# Nanobody edits against ribosomal protein eL30

Target, archaeal large ribosomal subunit protein eL30: MPKAKVRIEDELKILVNTGKVILGAKRTLHMLKLGKLKMVIVAKNCPSPYYEDIIETCEIANVPYIIYSGSGKALGFACKRPHVISALGIIDFGSSRLDTFIERKQEKGAE

Starting nanobody, numbered sequentially along the chain: EVQLLESGGGLVQAGDSLRLSCAASGRTGSIYAMGWFRQAPGKEREFVAAIYRGVDYTYYADSVKGRFTISRDNAKNTVYLQMNSLKPEDTAIYYCAAAVAVDIFGMSEESDYDYWGQGTQVTVSS

This is the structural model for those sequences.
């Protein structure tokens, strides 16, 4: 259990190599609405209306999410892709430590 | 524009408890992370605790682990710092901070935060 800082970029590289992800804002929103995602990562500059729709859907469905301070270009680079990725959805965390941040919200008074 | 207002500071005795509140106003929907820092007289401002909106994760400075608890009420856009077993060395001005996005969990640097409150004084006498 790490006490140290956890860099999201580093975990993304592990995630892409060892896990299963859906890439792209449109595809992420679609899979999110189907209840197929365990977590979502959204770039801060994800375009409207996908940015707002993804976050709102995560909140309603109690799906954990990260608003990544890097751009969609930086997110694409972290995922070793040649194009912009404004959001991604996680199906399988693989060997990444991102699963340590998805503790259930039940104990935080899910009303 | 986000504005942060701390409250709940005061003068207490060693061993007492105190709860600080930080109310966010303005474009609060943009806030992803919130944290507490403190500055003792003659010292640099130091990290205390952080909490994140989209995940269930909290992070604490070693000096306050087990004594302080950060929590949030998303409906009120408010973050709390419950401070138990207070010591004279906890005497400081406590500042609330907020960030719109993150690239690291365990955000303990002032540069990680976009918005800052004015601070509330906590004084712990022996």
């Amino acid at each position: 259990m790490p006490k140290a800082k956890v860099r999201i970029e580093d975990e993304l590289k592990i995630l892409v190599n060892t896990g299963k992800v859906i890439l792209g804002a449109k595809r992420t929103l679609h899979m999110l609405k189907l209840g197929k995602l365990k977590m979502v990562i959204v770039a801060k500059n994800c375009p409207s209306p996908y940015y707002e729709d993804i976050i709102e859907t995560c909140e309603i469905a109690n799906v954990p999410y990260i608003i990544y301070s890097g751009s969609g270009k930086a997110l694409g680079f972290a995922c070793k892709r040649p194009h912009v990725i404004s959001a991604l959805g996680i199906i399988d965390f693989g060997s990444s430590r991102l699963d340590t941040f998805i503790e259930r919200k039940q104990e935080k008074g899910a009303e | 524009e986000v504005q942060l207002l701390e409250s709940g500071g005061g003068l207490v005795q060693a061993g007492d408890s105190l709860r600080l509140s930080c109310a966010a106003s303005g474009r609060t929907g943009s806030i992803y992370a919130m944290g507490w820092f403190r500055q003792a007289p003659g010292k640099e401002r130091e990290f205390v605790a952080a909490i994140y909106r989209g995940v269930d994760y909290t992070y604490y400075a070693d000096s306050v682990k087990g004594r302080f608890t950060i929590s949030r009420d998303n409906a009120k856009n408010t973050v709390y710092l419950q401070m138990n077993s207070l010591k004279p060395e906890d005497t400081a001005i406590y500042y609330c901070a907020a960030a719109v996005a993150v690239d690291i969990f365990g955000m303990s640097e002032e540069s990680d935060y976009d918005y800052w409150g004015q601070g509330t004084q906590v004084t712990v006498s022996s």

All structures and binding outcomes here are computed predictions, not measurements.

## S108→T

Binder S108, in CDR3, hydrogen-bonds to target K5. When it comes to S108→T, predicted binding stays about where it was. Threonine keeps the bond and also rests against K5, so its extra methyl appears to add little. The starting design remains the current lead.

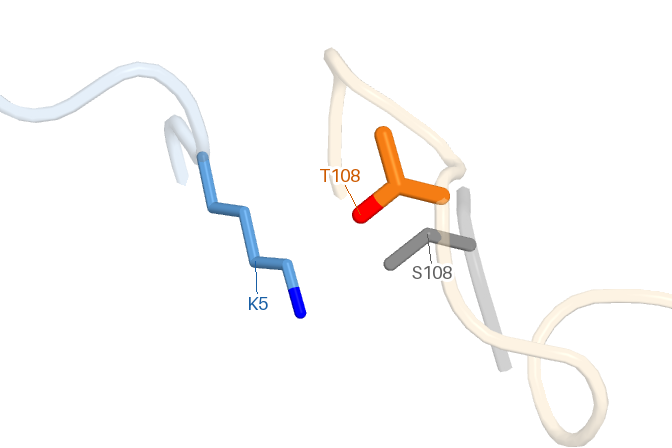
S108→T beside target K5, with the old side chain gray, the new one orange and the target blue. The close-ups each come from a single predicted structure, whose polar contacts are dashed; only those that persist from model to model count as bonds in the text.

## D103→Y and G106→S

In CDR3, the backbone of D103 hydrogen-bonds to target I8 and S69, while G106 grazes target K5. This pair is flagged for a large predicted affinity loss and is dropped. No reliable pose emerges, so contacts cannot show which edit is responsible.

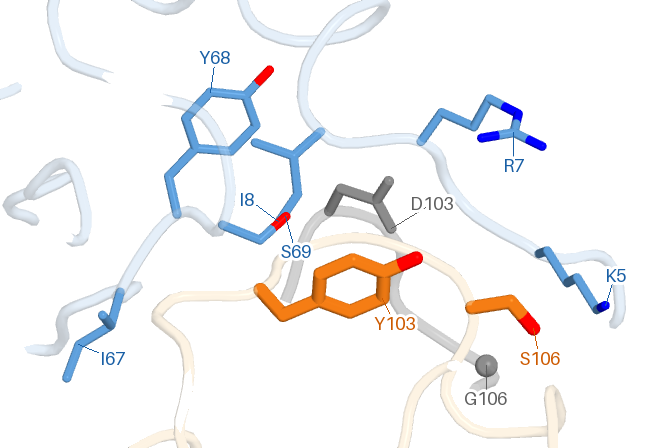
D103→Y and G106→S overlaid on the earlier pose, near target K5, I8 and S69.

## Y59→F and I104→S

CDR2 residue Y59 brushes target K3, and CDR3 residue I104 lies against target K5 and R7. With these edits, the binder's predicted hold tightens, and the candidate becomes the current lead.

F59 makes no lasting contact, and S104 packs against K5 alone. Binder D112 gains a salt bridge to K5 as S108 and E109 lose their bonds to it. A small polar residue may suit this charged patch better than isoleucine, though neither edit is tested alone.

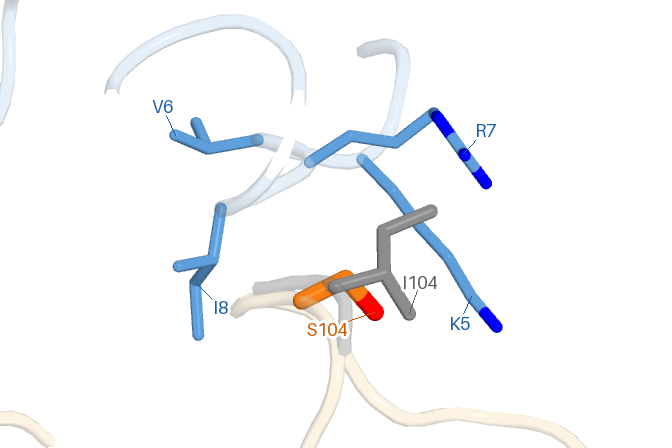
I104→S beside target K5, V6, R7 and I8.

## Y32→N and A101→V

CDR1 residue Y32 covers the target strand Y65–I67 and hydrogen-bonds to its backbone at Y65. CDR3 residue A101 sits against target K44, I67 and S69. Versus the current lead, this candidate is predicted to bind worse and is set aside.

The pose changes: N32 packs against I67 and bonds to its backbone, while V101 only skims target K5. Lost aromatic surface or crowding by the branched valine could be the cause.

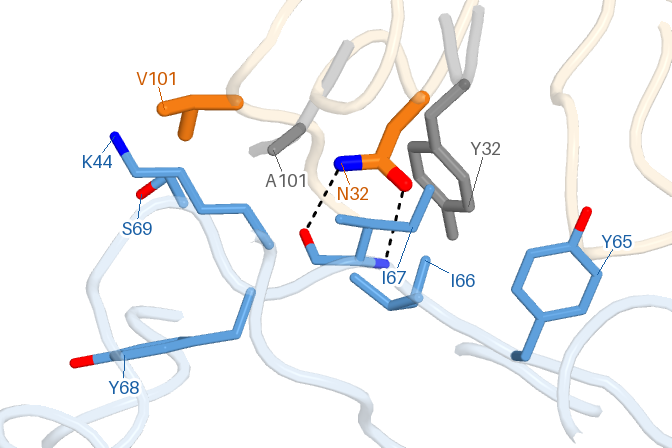
Y32→N and A101→V with target K44 and Y65–S69.

## G54→S and D103→Y

Binder G54, in CDR2, and D103 form backbone hydrogen bonds with target Y65 and I8, respectively. Modeling suggests that these edits greatly loosen binding, and neither is kept. The binder has no dependable placement. Both candidates containing Y103 fare badly, but each carries a second edit.

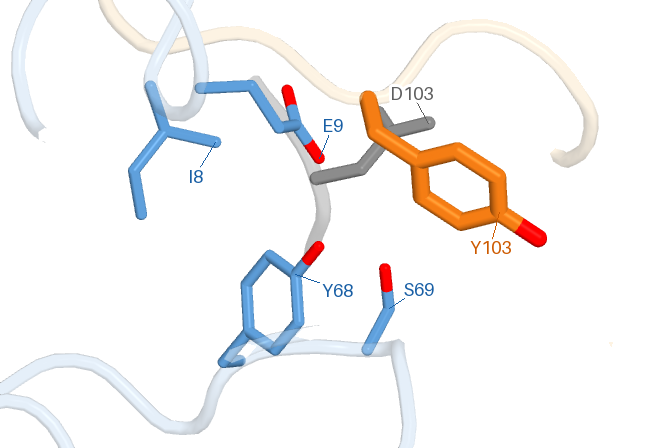
D103→Y near target I8, E9, Y68 and S69.

## R53→D and Y57→W

In CDR2, R53 forms a salt bridge with target E59 and a hydrogen bond with target Y65, while Y57 leans on target F101. Predicted binding gets far worse, so the current lead stands. No trustworthy complex results. Aspartate may repel E59, or the larger tryptophan may fit poorly.

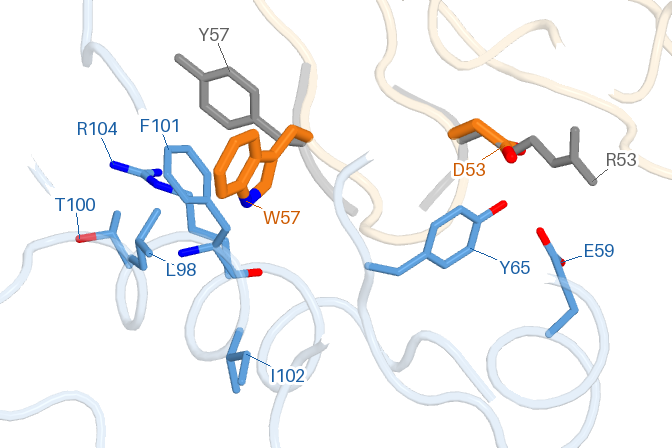
R53→D and Y57→W overlaid on the earlier pose, near target E59, Y65 and F101.

## T58→Y and F105→L

CDR2 residue T58 has no persistent target contact. CDR3 residue F105 pairs with the backbone of target V6 and nestles among target I8, I66 and F101. The prediction flags an affinity gain, and both edits enter the current lead.

The pose shifts. L105 keeps the backbone bond and packs against target V6, T100 and F101, while the Y58 backbone bonds to target Q106. Binder Y52 gains contact with F101, and V55 with target P64 and I66. Hydrogen bonds from R53 to target Y65 and from D103 to target S69 disappear. The smaller leucine may let CDR2 settle onto this hydrophobic surface, but the edits cannot be credited separately.

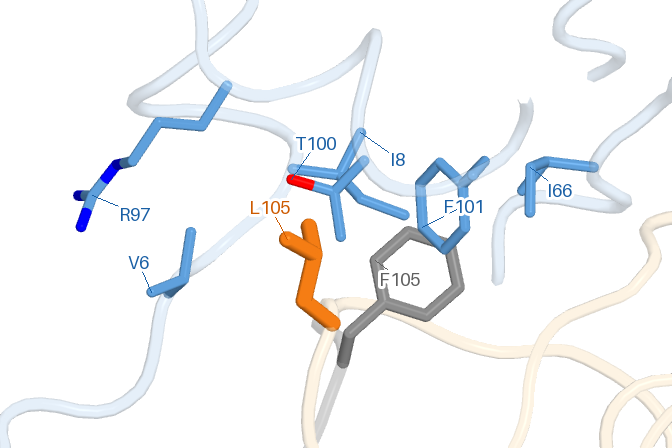
F105→L among target V6, I8, I66, T100 and F101.

## Y52→D and G54→N

In CDR2, Y52 touches target I66 and F101, and G54 pairs with the target backbone at Y65. With these edits, the modeled hold loosens sharply, and both are discarded. The pose is uncertain. A charge beside hydrophobic residues and a side chain replacing glycine are both plausible penalties.

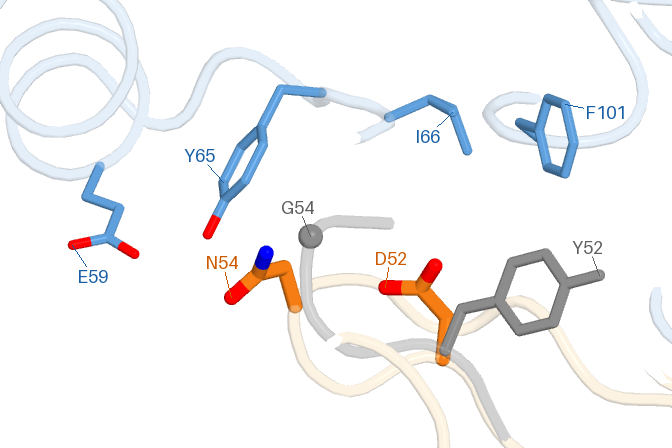
Y52→D and G54→N overlaid on the earlier pose, near target Y65, I66 and F101.

## G54→S

This candidate changes only binder G54, the backbone partner of target Y65. Versus the current lead, it is predicted to bind far worse and is not retained. It finds no convincing pose. Even a small side chain is costly here, suggesting that the pairing needs glycine's compactness or backbone freedom. This edit may also explain the earlier loss alongside D103→Y.

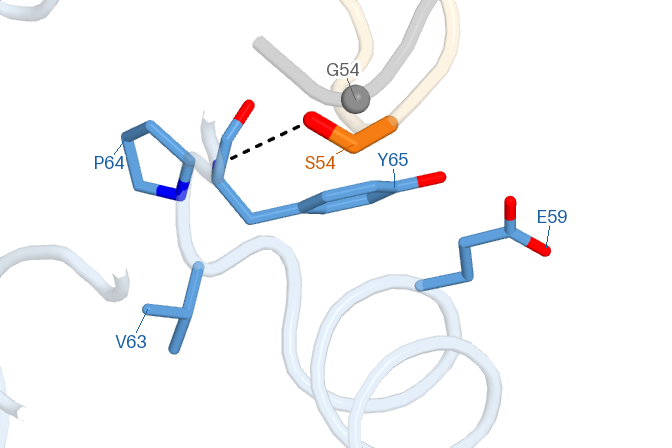
G54→S beside target E59, V63, P64 and Y65.

## R53→L and Y57→A

Binder R53 bridges to target E59, and Y57 now contacts target T100, F101 and Q106. The model suggests much looser binding, and the pair is dropped. No pose is well supported. Removing the positive charge, the aromatic ring or both probably weakens CDR2's attachment.

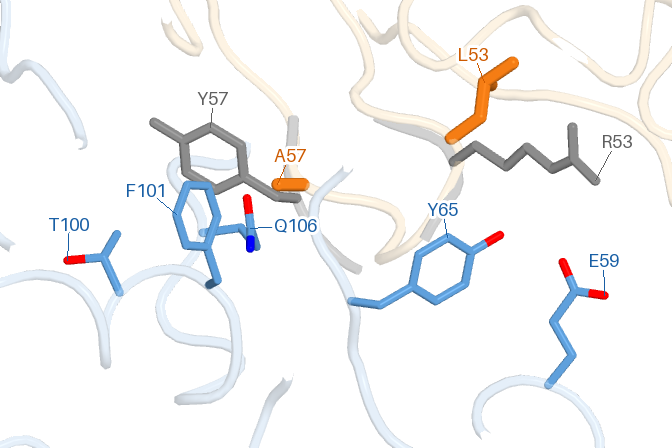
R53→L and Y57→A overlaid on the earlier pose, near target E59, T100, F101 and Q106.

## A101→P and D103→E

Binder A101 rests on target I67 and S69. D103 now forms salt bridges with target K5 and R7, besides its backbone bond to target I8. Predicted binding gets much worse, leaving the current lead in place. The binding geometry is unresolved. Proline may distort CDR3, or the longer glutamate may misplace the charge.

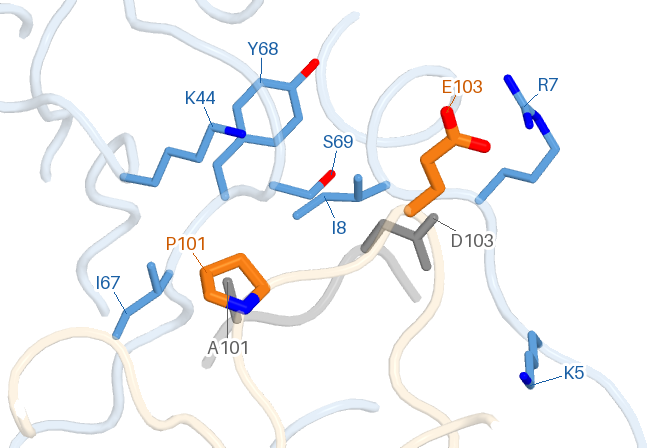
A101→P and D103→E near target K5, R7, I67 and S69.

## Y58→H and V102→G

The backbone of binder Y58 bonds to target Q106. CDR3 residue V102 packs against target I66 and pairs with the backbone of target I67 and S69. This candidate is flagged for a large predicted affinity loss and is rejected.

H58 only grazes target E107, and G102 keeps the backbone bonds without the packing. Binder Y32 loses target Y65 and Y52 loses target F101, although R53 and D103 regain their earlier hydrogen bonds. Valine's side chain may brace the interface, but its role is not isolated.

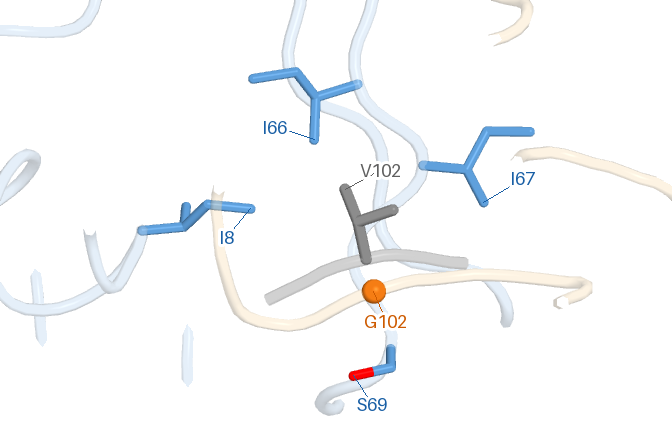
V102→G beside target I8, I66, I67 and S69.

## E109→D

CDR3 residue E109 has no stable target contact in the current lead. With E109→D, the predicted hold is essentially unchanged, and the edit is not adopted. D109 forms a salt bridge with target K5, perhaps adding little because that lysine already has acidic partners.

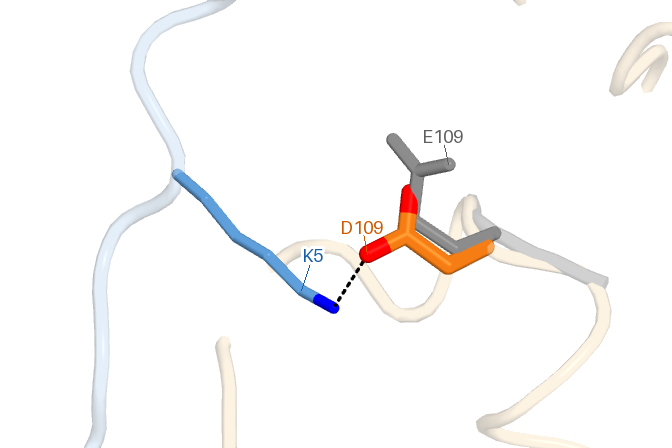
E109→D beside target K5.

## Y32→K and Y57→F

Binder Y32 packs along target Y65–I67 and bonds to the Y65 backbone, while Y57 meets target T100, F101 and Q106. Versus the current lead, the candidate is expected to bind far worse and is dropped. It yields no reliable complex. Lysine probably cannot replace a flat ring on the strand, though losing the Y57 hydroxyl may also matter.

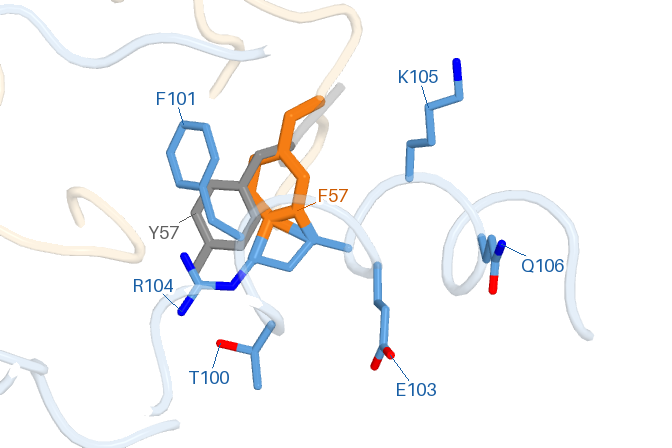
Y57→F near target T100, F101, R104 and Q106.

## S104→Y

Binder S104 lies against target K5. The modeled complex suggests that S104→Y greatly loosens binding, so serine stays.

Y104 reaches target K5 and R7, E109 gains contact with K5, and D103 bonds to target S69. However, D103 loses its salt bridge to K5, and Y57 leaves target T100. Bulk here may disturb neighboring interactions, consistent with the earlier gain when serine replaces isoleucine.

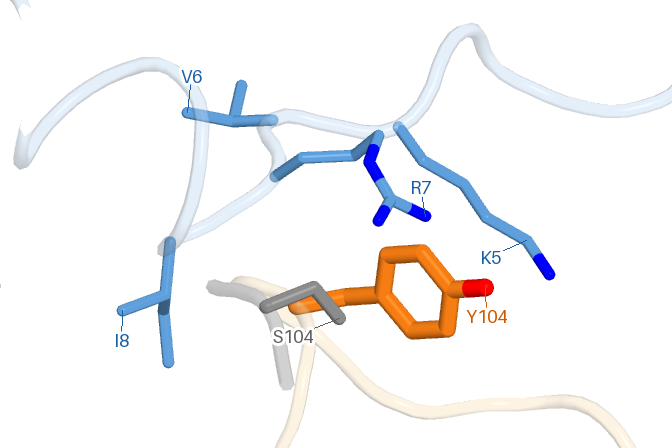
S104→Y beside target K5, V6, R7 and I8.

## G106→E

Binder G106 makes only glancing contact with target K5. When it comes to G106→E, predicted binding gets better, and this candidate becomes the current lead.

E106 packs against target K5 and V6, bonds to K5 through its own backbone, and hydrogen-bonds to the V6 backbone. Binder S104 also bonds to that backbone, and R53 regains target Y65. Y52 and V55 lose contact with target F101, and V55 with target I66. Closer engagement of the target's N-terminal loop likely outweighs those losses.

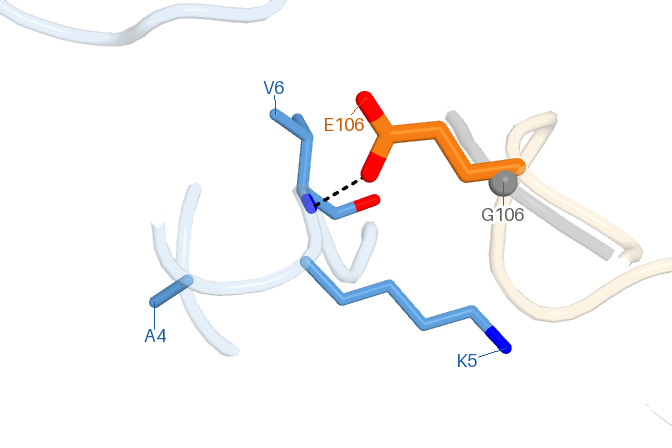
G106→E beside target A4, K5 and V6.

## Combined edits: T58→Y, Y59→F, I104→S, F105→L and G106→E

Best design overall: EVQLLESGGGLVQAGDSLRLSCAASGRTGSIYAMGWFRQAPGKEREFVAAIYRGVDYYFYADSVKGRFTISRDNAKNTVYLQMNSLKPEDTAIYYCAAAVAVDSLEMSEESDYDYWGQGTQVTVSS

It is predicted to bind far better than the starting nanobody, with a confidently modeled interface.

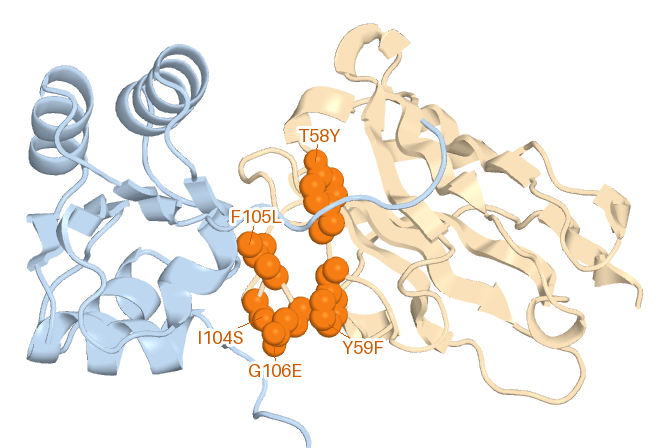
The final complex, with the target pale blue, the binder pale orange and the edited side chains as orange spheres.

The predictions favor a binder that pairs with the target's backbone in two places: along Y65–S69, through binder G54 and V102, and along K5–I8, through binder D103, S104 and E106. Single edits support glycine at binder position 54, serine over tyrosine at 104 and glutamate over glycine at 106.

Paired edits give less certain support for aromatic residues at binder positions 32, 52 and 57, arginine at 53 facing target E59, alanine at 101, valine at 102, and leucine at 105 against target I66 and F101. Binder D56, D103 and D112 complement the basic target residues R104, R7 and K5, respectively.

The predictions disfavor a side chain at 54, bulk at 104 and, more tentatively, removing the charge at 53 or the rings at 32, 52 and 57. Extra contacts with target K5 from binder positions 108 or 109 bring no clear predicted benefit.